Substitutions in a minibinder against a DUF4279 domain-containing protein

The target is a DUF4279 domain-containing protein from Rhizobiaceae.

Target sequence: MKTLRVYGSLETVLPFDLRDFLQLLAPLSLTASWRVSAVDAGYSWFDATGPGGDVLEKMARSGEAVSGRELAAVAQDTLQVIWGEFSGSLPAISDELWVRIRAIDSTFYEVTTADETVVEKIEATFDGVRRFDEVWKPFLGDGDTAVP

Starting minibinder sequence: MTPYEAAVRRKALVVLRNGGYFDERFAERLRRSYLGYAHFNGVEVTPEGIAAYIRDVSAEVARLRAERQ

Modelled complex:
């Protein structure tokens, strides 16, 4: 499992959003099964703007799996994901986590995957990518977080 | 620029991008943002810190809007 954090320029609005990650990882992202959830930050937050944001919030409350095609369509109607977690699996291949995408306070995206093709695509596409051995854990211990 | 000042500026830009949609839940969203900032920077969360952040982000939004005149 590798974790990547994808940043924008210092002091800017991120020039990418959930829609861009789903598009980058197509066609697998479209055939994948997804669950939308709050970021487990000790505070369980979900927040997204635009008409698609309201739909994502409903998905997060239900916890039901949705298709990648549906998620991508909703992401197109979403102006910005502020806080959110999107966990994808490829049930035709395995029931294991394929990729997890997390929006963290509209500051960076965190991508967790064992799929080296996903890692390669992200690193080739975005400039502000950093590698981490562990996922970001929002508070609960100060040993896990080196840098925001 | 300090990490706090950078967080204020970034959030002000997010507010401007999201316009009136963001205004509806401004205080709630800024409180969440500050809790995230405080966590990453090891800052104690206080009601005074939250209030200051909301004021500082609001002031930065106003400043950036004025620059566009």
């Amino acid at each position: 499992m590798k974790t990547l954090r994808v940043y924008g320029s210092l002091e800017t609005v991120l020039p990418f959003d959930l829609r861009d990650f789903l598009q980058l990882l197509a066609p697998l992202s479209l055939t994948a099964s997804w669950r939308v959830s709050a970021v487990d930050a000790g505070y369980s937050w979900f927040d997204a703007t635009g008409p698609g944001g309201d739909v994502l919030e409903k998905m997060a409350r239900s916890g039901e799996a949705v298709s990648g095609r549906e998620l991508a369509a909703v992401a197109q109607d979403t102006l910005q994901v502020i806080w959110g977690e999107f966990s994808g699996s490829l049930p035709a291949i395995s029931d294991e986590l394929w990729v997890r995408i997390r929006a963290i306070d509209s500051t960076f995206y965190e991508v967790t995957t064992a799929d080296e093709t996903v890692v390669e695509k992200i690193e080739a596409t975005f400039d502000g990518v950093r590698r981490f051995d562990e996922v970001w854990k929002p508070f609960l211990g100060d040993g896990d977080t080196a840098v925001p | 620029m300090t990490p706090y000042e950078a967080a204020v500026r970034r959030k002000a830009l997010v507010v401007l991008r999201n316009g009136g949609y963001f205004d509806e839940r401004f205080a709630e969203r800024l409180r969440r943002s500050y809790l995230g900032y405080a966590h990453f920077n090891g800052v104690e969360v206080t009601p005074e810190g939250i209030a200051a952040y909301i004021r500082d982000v609001s002031a930065e939004v106003a400043r950036l809007r004025a620059e566009r005149q």

All structures and outcomes here are computed rather than measured, with each change in binding reflecting how a structure prediction rates that variant's interface.

The first variant combines N to S at position 18 with H to V at position 39, and it is predicted to weaken binding greatly. In the parent sequence, N18 on the binder's first helix hydrogen-bonds to target T49 and Q80, while H39 on the second helix rests against target W136. Serine may be too short to reach the same partners, and valine has no ring to lay against tryptophan. The variant cannot be placed reliably on the target, however, and the loss cannot be assigned to either substitution alone.

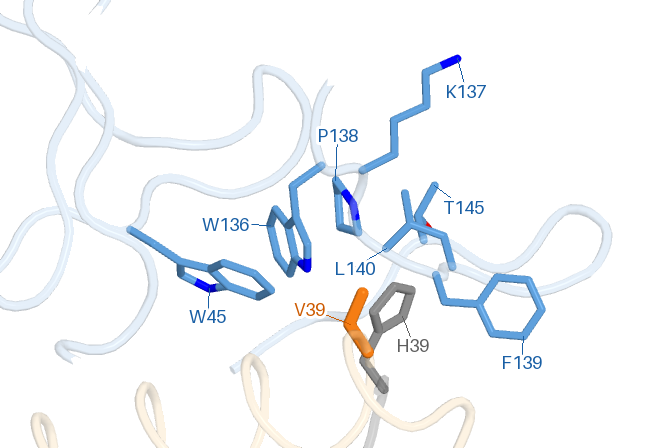
H to V at binder position 39 near target W136, K137 and F139, with the old side chain in gray, the new one in orange and target residues in blue. Here and below, any dashes link polar atoms that lie close in one sampled model; the text counts only contacts that most of the models share.

With Y to T at position 21, predicted affinity decreases. Binder Y21 lies in the loop between the helices and packs against target T49. No dependable binding geometry emerges for the variant, but a small, branched threonine plausibly cannot cover the surface that the aromatic ring does.

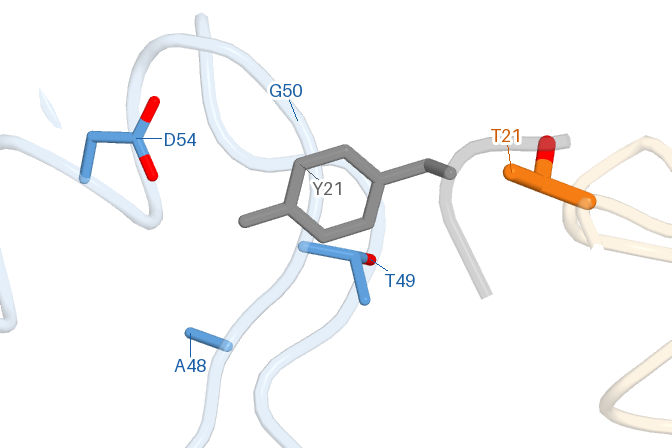
Y to T at position 21, with the variant overlaid on the parent's pose near target A48, T49, G50 and D54.

Y to P at position 21 is also predicted to impair binding. Proline keeps no consistent contact with the target, so the loop's packing on target T49 is gone, and binder H39 loses its contact with target W136 as well. Because proline restricts the backbone, this distant loss may mean that an altered loop shifts how the second helix sits.

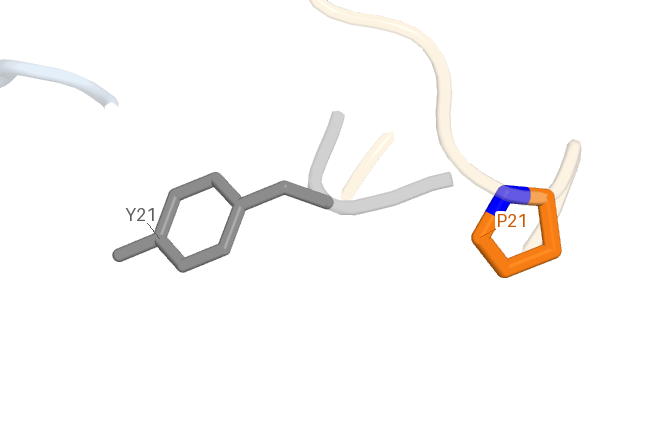
Y to P at position 21, with the parent overlaid on the variant's pose and no target residue close enough to be drawn.

The variant with Y to N at position 21 is expected to be a weaker binder. Asparagine retains a polar tip but gives up the broad ring that meets target T49, and the variant's placement is uncertain. Taken together, the threonine, proline and asparagine results suggest that the size or flat shape of tyrosine matters here.

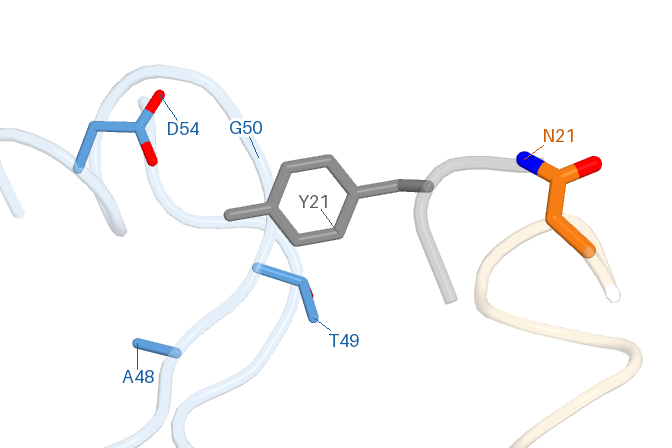
Y to N at position 21, superimposed on the parent's pose beside target A48, T49, G50 and D54.

When N to M at position 18 is paired with F to P at position 40, the modelled interface deteriorates sharply. Methionine cannot reproduce the amide's hydrogen bonds to target T49 and Q80. Proline removes the ring that sits among target I104, F108 and W136, and it tends to disrupt helices. Either substitution could be costly, and the prediction gives no trustworthy arrangement in which to examine them.

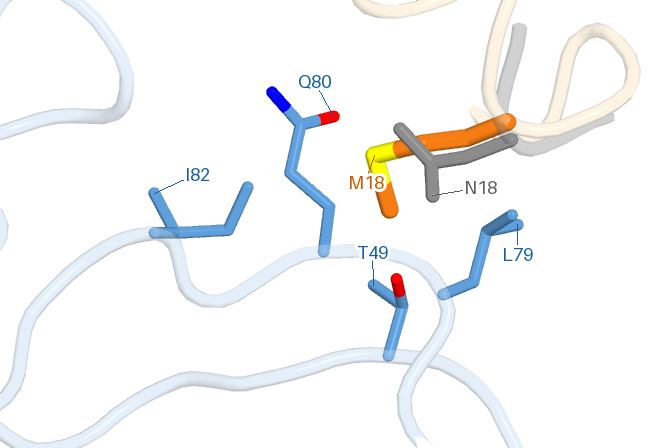
N to M at position 18, overlaid on the parent's pose among target T49, L79, Q80 and I82.

Y to L at position 21 together with H to I at position 39 is predicted to weaken binding. Both substitutions exchange a flat ring for a branched aliphatic group, facing target T49 and W136 respectively. Hydrophobicity alone may be a poor replacement for ring packing, although the new contacts are unresolved and the two effects cannot be separated.

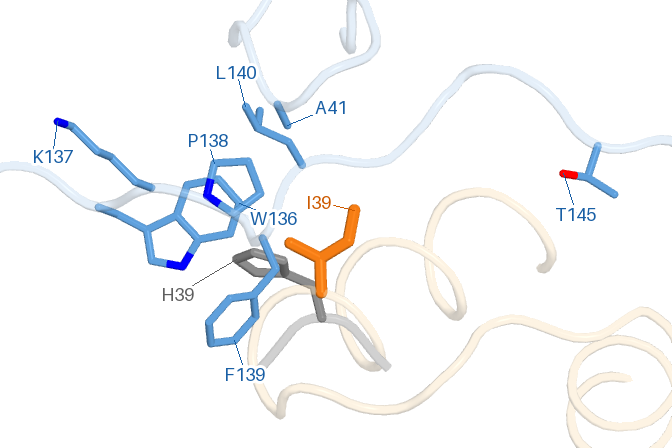
H to I at position 39, with target W136, K137, F139 and L140 nearby.

The next variant carries R to V at position 29 and F to K at position 40, and predicted affinity decreases steeply. Binder R29, on the second helix, forms a salt bridge with target D47 that valine cannot make. Lysine meanwhile brings a charge to the nonpolar patch of target I104, F108 and W136. Both are reasonable explanations, but the variant has no well-defined position on the target and neither is tested alone.

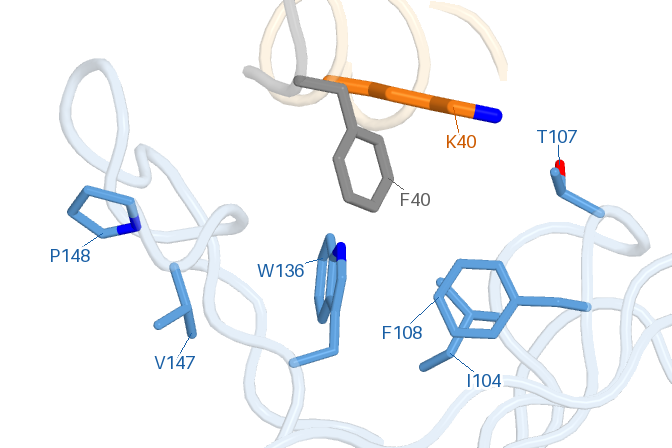
F to K at position 40, shown with target I104, T107, F108 and W136.

With G to F at position 36, the modelled interface improves greatly. Glycine, on the binder's second helix, only grazes target W45 and W83. Phenylalanine reaches target W83, I104, D105, T107, F108 and W136, while binder F40 gives up its contact with target F108. The gain may come from placing a nonpolar side chain over a largely hydrophobic surface, from steadying the helix by removing a flexible glycine, or from both. This variant becomes the parent sequence.

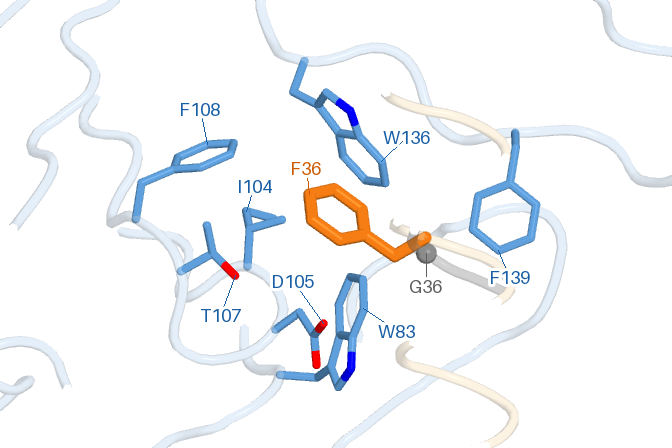
G to F at position 36, surrounded by target W83, I104, D105, T107, F108 and W136.

N to Q at position 18 is predicted to impair binding. Glutamine still lies against target T49 but no longer hydrogen-bonds to it, and a new hydrogen bond from binder R10 to the backbone of target T12 does not make up the difference. Hydrogen bonds depend closely on distance and angle, so the extra methylene probably carries the amide out of register.

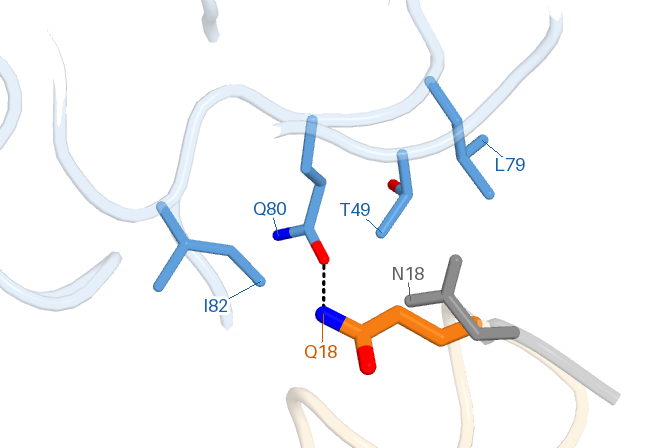
N to Q at position 18, facing target T49, L79, Q80 and I82.

Predicted affinity decreases with L to Y at position 35. The leucine, on the binder's second helix, packs against target W45 and F139, whereas tyrosine meets target Y43 instead. Although binder R10 gains a contact with target T107, the longer, hydroxyl-tipped ring appears to trade away more useful packing than it finds.

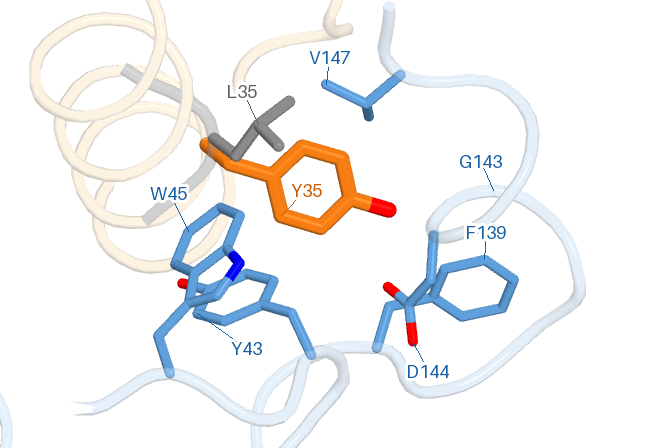
L to Y at position 35, with target Y43, W45, F139 and V147.

The variant with N to L at position 18 is expected to be a much weaker binder. Leucine touches target T49 and L79 but cannot hydrogen-bond to T49. The decline comes even though binder R17 no longer sits close to the like-charged target R19. Since leucine is similar to asparagine in size, this result and the glutamine one point to a need for a precisely placed polar group.

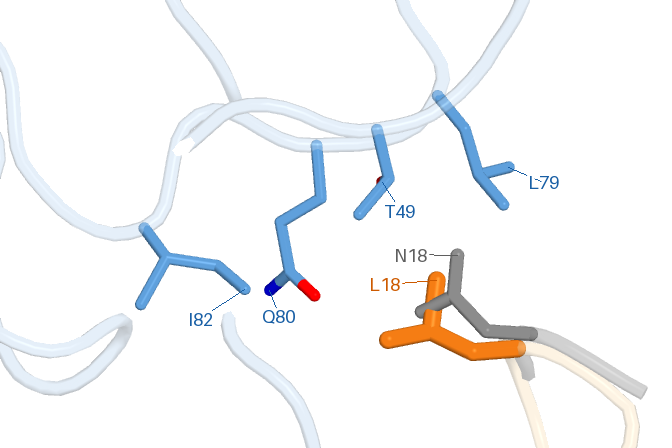
N to L at position 18, beside target T49, L79, Q80 and I82.

Combining L to E at position 13 with F to A at position 36 is predicted to strengthen binding. On the first helix, glutamate packs against target T12 as leucine did. Alanine keeps only target W83 from the phenylalanine's partners, but binder A6, R10 and V14 gain contacts with target L10, T107 and S106, respectively. A smaller residue that still favors a helix may let the first helix settle closer, and glutamate may pair with nearby binder arginines. Neither substitution can be credited alone, and both pass into the parent sequence.

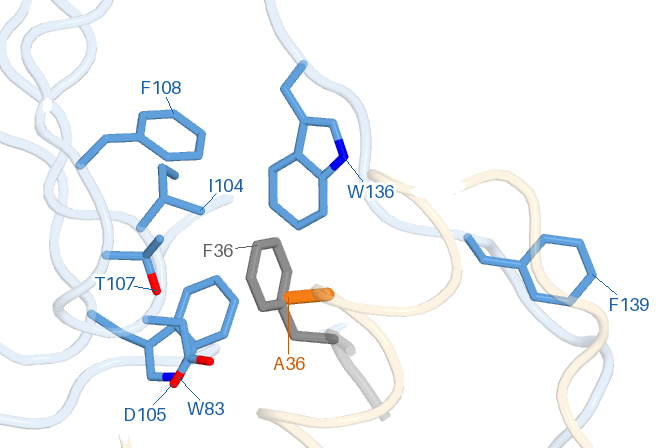
F to A at position 36, shown with target W83, I104, F108 and W136.

F to E at position 40 leaves predicted affinity about the same. The ring's packing on target F108 gives way to a salt bridge with target R5 and a hydrogen bond to target W136. Binder A36 gains a contact with target D105 and binder H39 bonds to the backbone of target K137, while binder V14 parts from target S106. Polar partners at the edge of the hydrophobic patch seem to compensate for the lost ring. The parent sequence keeps F40.

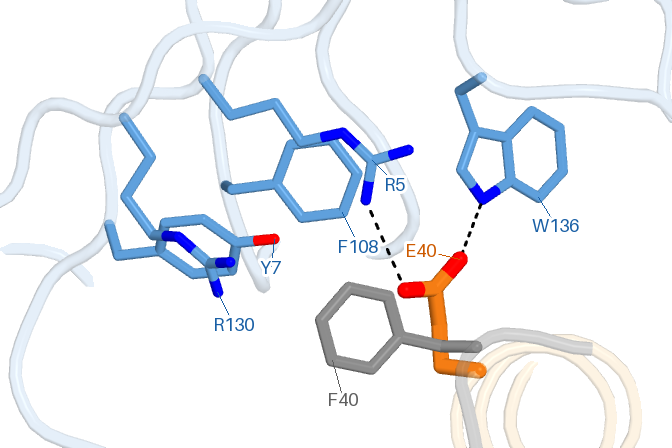
F to E at position 40, near target R5, F108 and W136.

With M to H at position 1 and R to M at position 32, the modelled interface is rated much as before. Histidine at the binder's N terminus hydrogen-bonds to target E11, which methionine only brushed. On the second helix, M32 contacts target Y43 and W83 in addition to the arginine's partner, W45. Binder Y21, F22 and R25 also gain contacts, but A6, V14 and L35 lose some, so the changes may simply cancel. Neither substitution is retained.

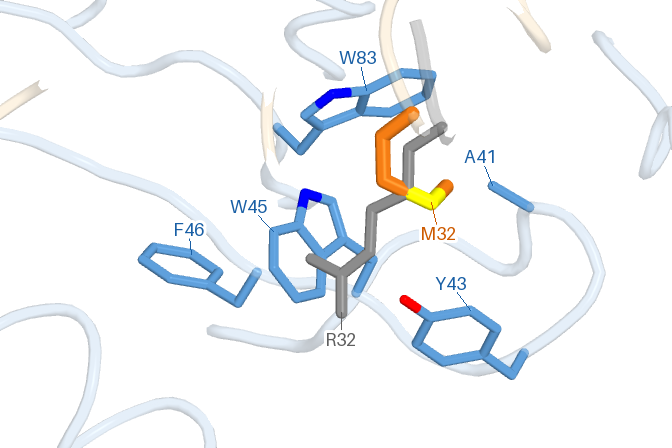
R to M at position 32, among target Y43, W45, F46 and W83.

R to F at position 17 is predicted to improve binding. This residue on the first helix lies against target V13 and L79 both before and after, so a change of partners does not explain the gain. Those partners are nonpolar, and a phenyl ring probably suits them better than a flexible, charged arginine. F17 joins the parent sequence.

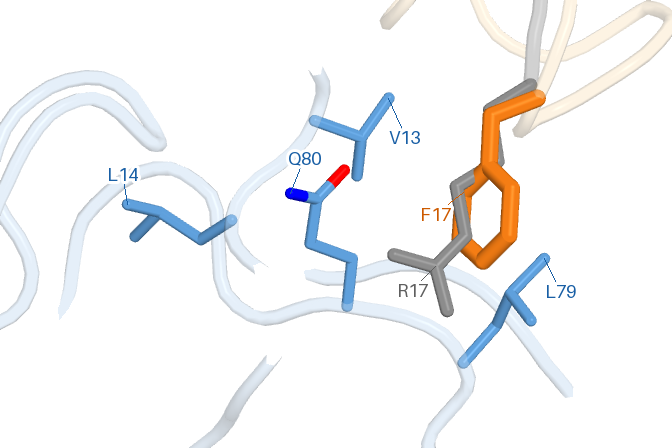
R to F at position 17, next to target V13, L14, L79 and Q80.

R to N at position 9 makes no appreciable difference to predicted binding. The arginine, on the first helix, leans on target E11, which the shorter asparagine scarcely reaches. That contact apparently contributes little despite the opposite charges, and the parent sequence is left as it is.

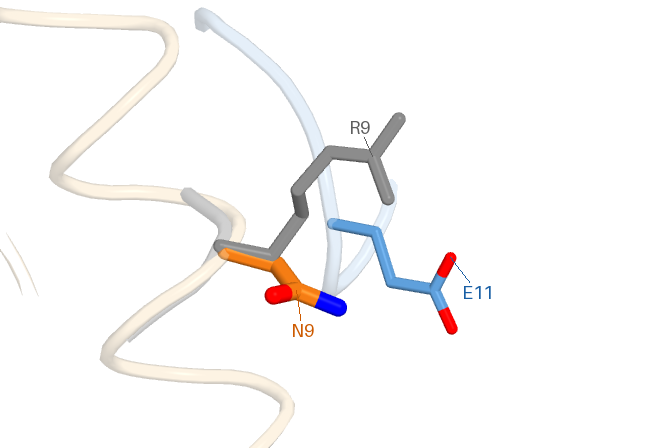
R to N at position 9, opposite target E11.

Predicted affinity holds roughly steady with L to W at position 35. Leucine here contacts target W45 and L140, while tryptophan contacts target W45, F139 and V147. Unlike tyrosine, it preserves the packing on W45, which may be why its bulk is tolerated. The substitution is not carried forward.

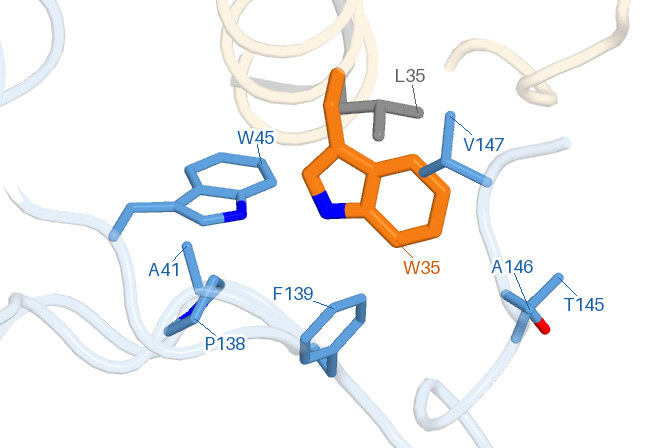
L to W at position 35, with target W45, F139 and V147.

The best design overall differs from the start by L to E at position 13, R to F at position 17 and G to A at position 36. Its interface is modelled with confidence, and it is expected to be a much stronger binder than the starting design.

Final sequence: MTPYEAAVRRKAEVVLFNGGYFDERFAERLRRSYLAYAHFNGVEVTPEGIAAYIRDVSAEVARLRAERQ

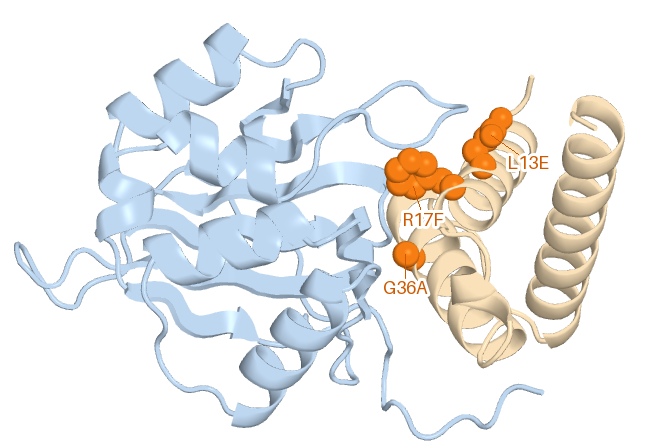
The whole final complex, with the target in pale blue, the binder in pale orange and the substituted side chains E13, F17 and A36 as orange spheres.

The predictions favor a binder that combines well-placed polar groups with nonpolar packing. On the first helix, they favor asparagine at position 18 for hydrogen bonds to target T49 and Q80, and phenylalanine over arginine at position 17 against target V13 and L79. In the loop, tyrosine at position 21 is preferred to every replacement tried. The best design also keeps salt bridges from binder K11 to target D105 and from binder R29 to target D47, along with binder R10 against target L10 to T12, although none of these is tested alone.

On the second helix, the predictions favor a nonpolar side chain at position 36 facing target W83. It need not be large, since alanine, accompanied by glutamate at position 13, ranks above phenylalanine. Position 35 accepts leucine or tryptophan against target W45, and position 40 accepts either phenylalanine on the hydrophobic patch or glutamate reaching target R5. Positions 1, 9 and 32 tolerate the substitutions tried. The choices to avoid are glycine at 36, tyrosine at 35, a longer or nonpolar residue at 18 and loss of the ring at 21. Proline or lysine at 40, valine at 29 and valine or isoleucine at 39 also warrant caution, though they appear only in paired substitutions.